Reshaping a nanobody against a bacterial DNA-binding protein

The target was a DNA-binding protein from Bacillales, or possibly one domain of it. Its site combined a helical surface (Q27, L28, K37, E38, V41), a loop (R31, W33, S35) and a pair of strands with their connecting turn (I63 to R68).

Target sequence: MIPSLEEQLKVVVLTATKEAIEDGRKQLAAREWMSLKEGAVYANVSYNSFIKFRERGLKVFEIDGIKRVSKKEIDIFLEKNSY

Starting nanobody: QVQLQESGGGLVQAGGSLRLSCATSTHLSDNSEVAWFRQAPGKEREFVAVLNYRFDETDYANSVKNRFTISRDNAKNTVYLQMNSLKPEDTAVYYCAAGDASKWNPFGDYFDNWGQGTQVTVSS

The two are predicted to dock like this:
């Protein structure tokens, strides 16, 4: 079965999207300060799961209305809550 | 070095809508953030909304949440603030500002590029 042009284009888009996500994760591993969504990508969890970490003690900084989480705080939180 | 220019301000009745534009002089990278701030007479400048370019992540001040939407059009090098259900309390000069998120730290001034501002007046 020969895939349609639309199916071929969908595969190309999905592949490029996966590569962009993985590149973003690698770049975030080098950064100390991240947004909440960047932090979720760094921690390799969903955004909704990451937001719940705040309720469980993950420290989030807010300066001038802008929320940030540090790589160090994420690492500490994950180590504290590892199995 | 990037220059920012706001437009789209004006007079609008309460309950109305207005869209502000922030044109950037150059293409902004995925490390960029663009934010809107506002300052009413006799008040300190306050945060309104922010757009992080990497994942198009947005955040809002509680006072505007669900009424305002920040977005961008990369082809036009423009960031928008769609303001719906406007209230007299939204009257202010609105500023857009840009910063490089890879250089953010808690001890420095992060937003180092600011527009001139655009007046929004909401009549009752």
């Amino acid at each position: 079965m020969i895939p349609s042009l639309e199916e071929q284009l969908k595969v190309v888009v999905l592949t490029a999207t996966k590569e962009a996500i993985e590149d973003g994760r690698k770049q975030l591993a080098a950064r100390e300060w991240m947004s909440l969504k960047e932090g979720a990508v760094y921690a390799n969890v969903s955004y909704n799961s990451f937001i719940k970490f705040r309720e469980r003690g993950l420290k989030v900084f807010e300066i001038d209305g802008i929320k940030r989480v540090s790589k160090k705080e994420i690492d500490i939180f994950l180590e504290k809550n590892s199995y | 070095q990037v220059q920012l220019q706001e437009s789209g301000g004006g007079l609008v009745q309460a309950g109305g809508s207005l869209r502000l534009s922030c044109a950037t002089s150059t293409h902004l990278s995925d490390n960029s953030e663009v934010a809107w701030f506002r300052q009413a007479p006799g008040k300190e400048r306050e945060f309104v909304a922010v757009l992080n370019y990497r994942f198009d992540e947005t955040d809002y001040a509680n006072s505007v949440k669900n009424r305002f939407t920040i977005s961008r059009d990369n082809a036009k090098n423009t960031v928008y603030l769609q303001m719906n259900s406007l209230k007299p309390e939204d009257t202010a000069v609105y500023y857009c500002a840009a910063g490089d998120a890879s250089k953010w730290n808690p001890f420095g001034d992060y937003f180092d590029n600011w527009g001139q501002g655009t007046q929004v007046t909401v009549s009752s």

Both chains are numbered sequentially, without an antibody numbering scheme. Every structure and outcome here was computed, and none was measured in a lab. Each variant was built from, and compared with, the best design so far, called the parent sequence.

The first variant combined E57->S and A101->K. The binder's E57 had hydrogen-bonded to the target's S35 and K37 backbone, while A101 made a backbone hydrogen bond to target R31. The predicted effect was negative. No reliable pose emerged, so the cause was unclear, though removing an acid and adding a lysine may have suited this basic surface poorly.

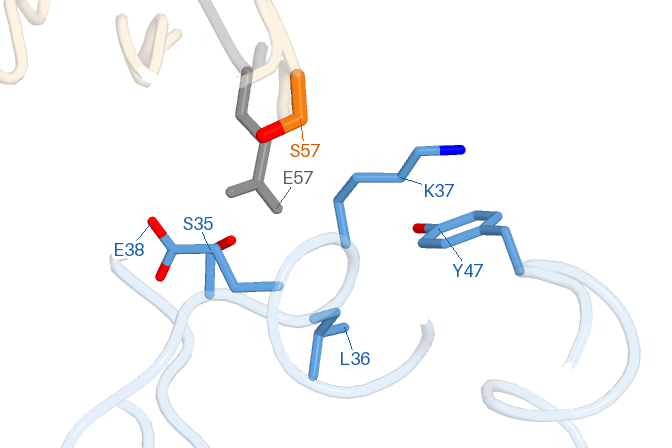
E57->S near target S35, K37 and E38, with the old side chain gray, the new one orange and target residues blue. Only one of the repeated predictions is pictured each time, with dashes for its possible hydrogen bonds; a bond that most other predictions lack is treated as absent in the text.

Next came N52->S and F55->Y in CDR2. N52 had hydrogen-bonded to target E38, and F55 lay against target L28, K37, E38 and V41. The ranking was essentially unchanged, and the parent stayed. Serine made no lasting contact and tyrosine kept all but L28, suggesting that the bond to E38 was dispensable.

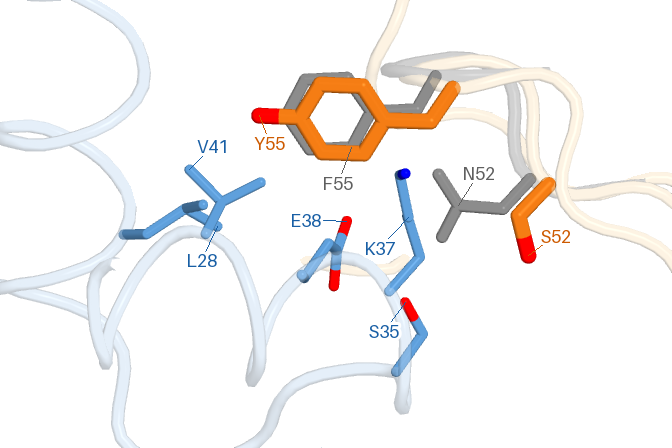
F55->Y and N52->S beside target L28, K37, E38 and V41.

N52->F gave up the same hydrogen bond, this time alongside N105->S at a position that had grazed target W33. This variant was a far better predicted binder and became the parent sequence. F52 packed against target S35 and I66, while S105 made no stable contact. Target R31 gained a hydrogen bond from binder N31 and lost the one from A101. Covering the hydrophobic I66 with a ring was the likeliest benefit, though the substitutions were not separated.

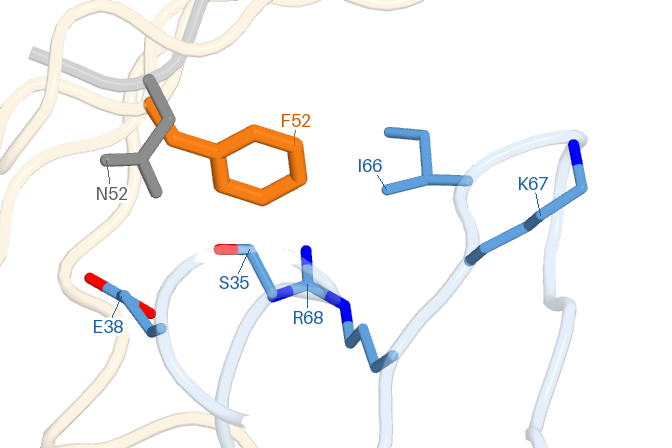
N52->F among target S35, E38 and I66.

N31->D, F52->N and P106->G changed the binder residues touching target R31, S35 and I66, and W33, respectively. The calculation strongly disfavored them. D31 formed a salt bridge with R31 and N52 returned to E38, but G106 scarcely reached W33, and binder W104 lost target R68. Losing the ring's packing probably hurt, and a flexible glycine may have loosened CDR3.

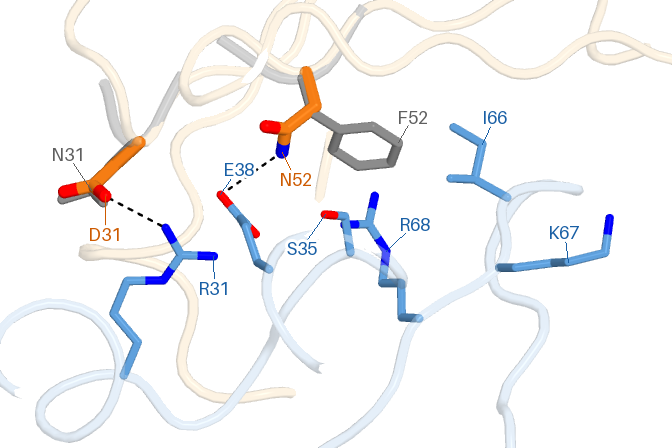
F52->N and N31->D with target R31, S35, E38 and I66.

Another variant carried R54->V, A101->Y and F111->L. R54 had reached target Q27, L28 and E38 while sitting near the like-charged R31. A101 had brushed target R31 and W33, and F111 rested on target I66. It ranked far worse. Y101 hydrogen-bonded to R31 and E38, but V54 touched only E38 and L111 hardly met I66. The new bonds apparently could not offset the two shortened side chains.

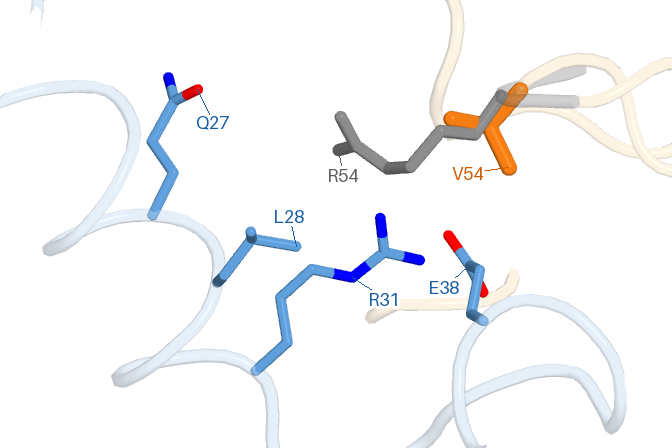
R54->V facing target Q27, L28, R31 and E38.

F55->Y then returned, paired with F107->K. F55 had been packing against target K37, E38 and V41, whereas F107 had no regular partner. The predicted effect was positive, and both substitutions were carried forward. Y55 kept the same neighbors and K107 gained none, so the contacts did not explain the improvement.

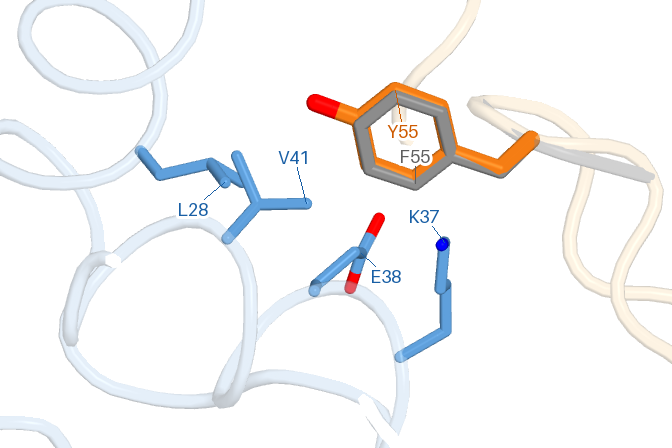
F55->Y against target K37, E38 and V41.

V50->G and D59->S altered a contact with target I66 and a salt bridge with target K67. The result was a much poorer predicted binder. G50 lost its contact, S59 only skimmed G65 and I66, and binder F52 shifted from I66 to E38. Hydrogen bonds to target Q27 and R31 vanished too, suggesting that one or both original residues helped seat the whole interface.

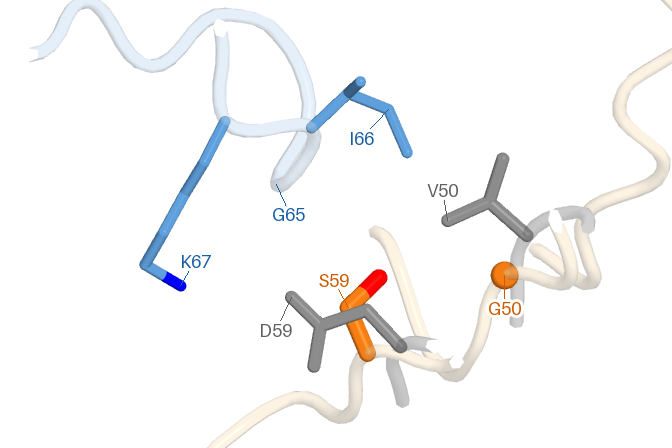
D59->S and V50->G beside target G65, I66 and K67.

D56->N changed a residue with no persistent contact, and P106->F replaced a proline lying on target W33. The calculation was indifferent, so neither was kept. F106 also lay on W33, although binder W104 lost target R68. Either ring seemed acceptable at 106.

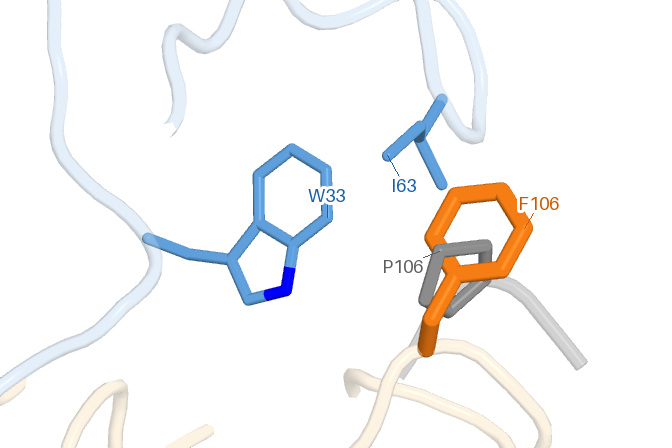
P106->F near target W33 and I63.

Y55->S and D59->E were tried together. Y55 had covered target K37, E38 and V41, and D59 paired with target K67. The predicted effect was strongly negative. S55 retained only K37. E59 touched I66 and K67 and bonded to the K67 backbone, but formed no salt bridge, and the bonds to target Q27 and R31 disappeared. Both the missing ring and the longer acid were plausible causes.

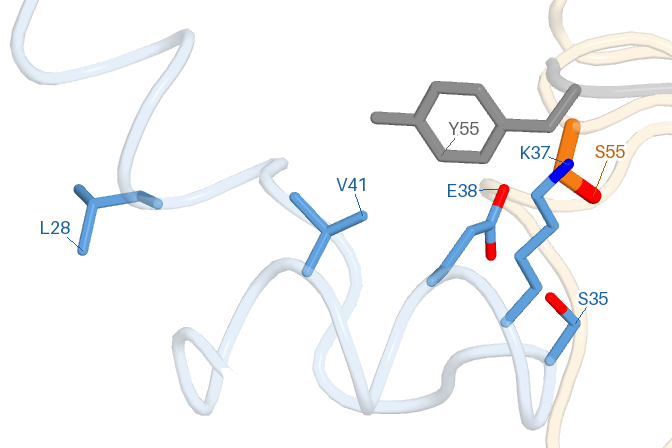
Y55->S opposite target K37, E38 and V41.

P106->F, D109->G and Y110->P all fell in CDR3. P106 had touched target W33, D109 had no steady partner, and Y110 packed against target R68 and hydrogen-bonded to the target's I63 backbone. This variant ranked better and became the parent sequence. Yet F106 and G109 made no lasting contacts and P110 only grazed R68, while binder R54 added packing against target Q27. Glycine and proline may have favored a useful loop shape, but the contacts offered little explanation.

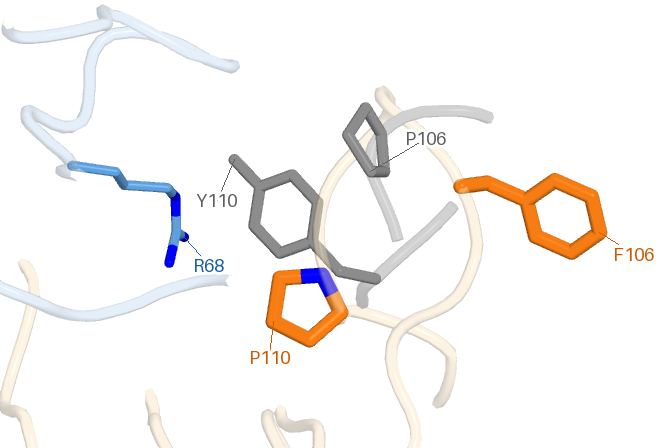
Y110->P and P106->F with target R68, the old binder laid onto the new pose.

N31->M and A101->L put larger hydrophobic groups where N31 had hydrogen-bonded to target R31 and A101 had lightly touched R31 and W33. The pair was disfavored by the calculation. M31 leaned on R31 and L101 reached target W33 and M34, while binder R54 traded packing on target Q27 for E38. The extra bulk may have been poor compensation for a polar bond.

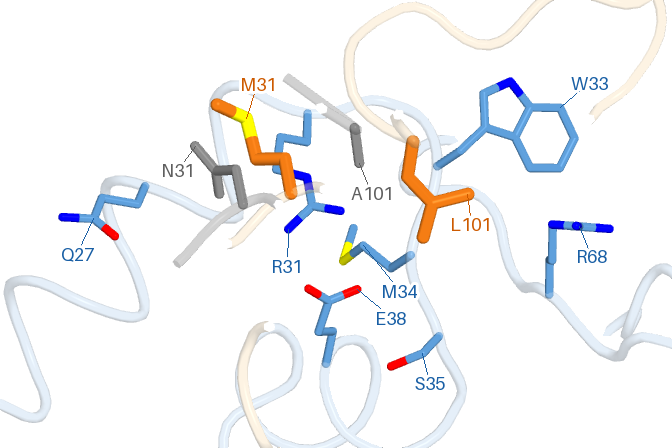
A101->L and N31->M around target R31, W33 and M34.

F52->T and E57->K replaced the ring on target S35 and I66 and the acid bonded to target S35 and K37. The variant ranked far worse, and its pose could not be placed with confidence. Threonine would cover less of I66, and lysine would bring a positive charge beside K37, so either could have been responsible.

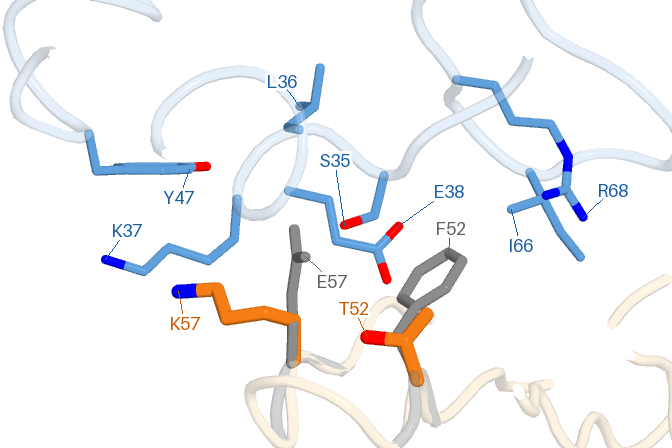
E57->K and F52->T near target S35, K37 and I66, the variant laid onto the earlier design's pose.

N31->D and D56->N swapped amide and acid at two positions, the first bonded to target R31 and the second without a stable contact. The predicted effect was neutral, leaving the parent in place. D31 made a salt bridge with R31, and N56 stayed unengaged. Near solvent, such a bridge may be worth little more than a hydrogen bond. This also suggested that N31->D had not driven the earlier three-substitution loss.

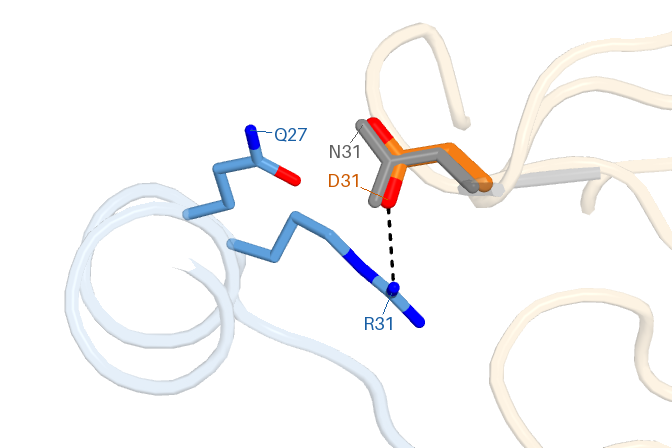
N31->D near target Q27 and R31.

In the binder, A35->Y enlarged a residue that just reached target I66, and D59->R reversed the charge paired with target K67. The calculation strongly disfavored this variant and gave no dependable pose. Repulsion from K67 was a reasonable suspect, as was crowding by the tyrosine.

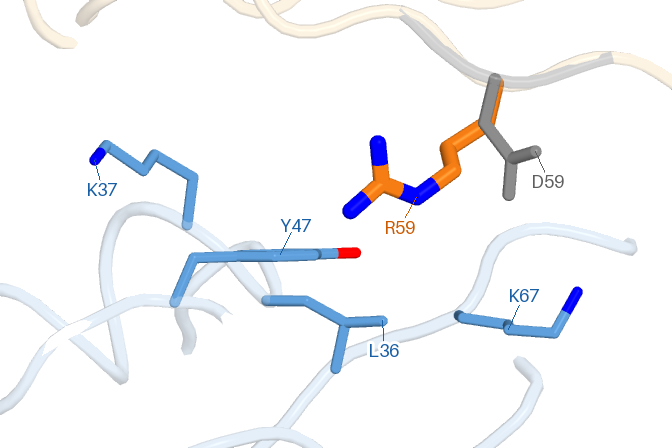
D59->R near target K37 and K67, the variant laid onto the earlier design's pose.

E57->Y and F111->Y affected the hydrogen bonds to target S35 and K37 and the packing on target I66. This was a poorer predicted binder. Y57 spread across target S35, L36, K37 and Y47 and hydrogen-bonded to Y47, while Y111 stayed on I66. The broader contact may not have replaced the acid's bonds and charge, or the hydroxyl at 111 may have been unwelcome.

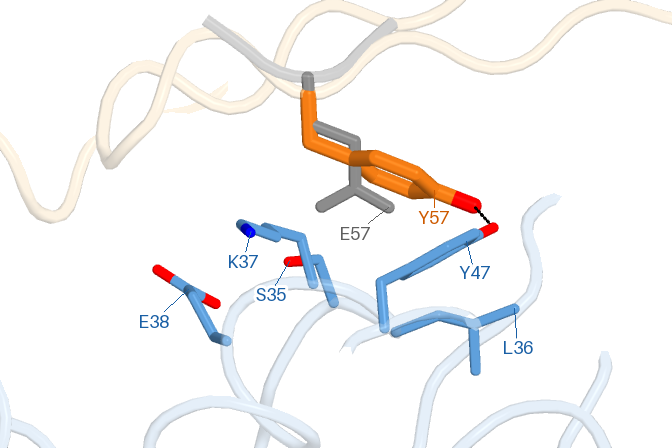
E57->Y beside target S35, L36, K37 and Y47.

N31->D and D56->N appeared again with T58->A. Of the three original residues, only N31 had a steady partner, target R31. The ranking barely moved, and the parent was retained. The salt bridge to R31 formed again, while N56 and A58 stayed out of contact, so the threonine side chain seemed to matter little.

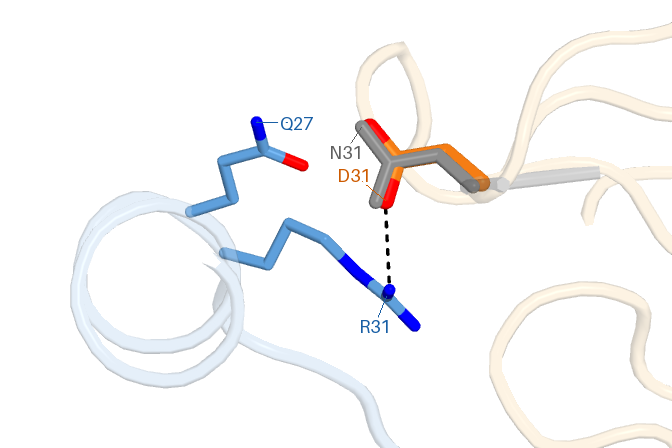
N31->D with target Q27 and R31.

The best design overall carried N52->F, F55->Y, N105->S, P106->F, F107->K, D109->G and Y110->P. It was a far better predicted binder than the starting nanobody, with a confidently modelled interface.

Final sequence: QVQLQESGGGLVQAGGSLRLSCATSTHLSDNSEVAWFRQAPGKEREFVAVLFYRYDETDYANSVKNRFTISRDNAKNTVYLQMNSLKPEDTAVYYCAAGDASKWSFKGGPFDNWGQGTQVTVSS

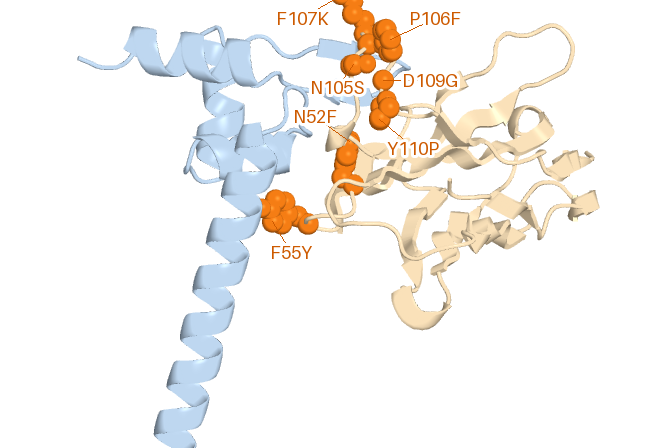
The final complex, with the target pale blue, the binder pale orange and side chains that differ from the start as orange spheres.

For this target, the predictions favored a hydrophobic cluster around I66, supplied by the binder's F47, V50, F52 and F111, with the clearest support for a ring at 52. They also favored an aromatic at binder position 55 over target K37, E38 and V41. Around these sat polar contacts: binder E57 with target S35 and K37, binder D59 with target K67, and the long binder R54 reaching target Q27. Binder position 31 accepted an amide or an acid facing target R31. The binder's E33 paired with target R68 and its W104 lay on target W33, I63 and R68, though neither was varied.

The predictions argued against shrinking the residues around target I66, replacing the acids at binder positions 57 and 59, especially with bases, and adding bulk at 101. Because substitutions always came in groups, these preferences remain inferences. Extra contacts alone did not reliably improve predicted binding, and some gains came with CDR3 changes that hardly touched the target.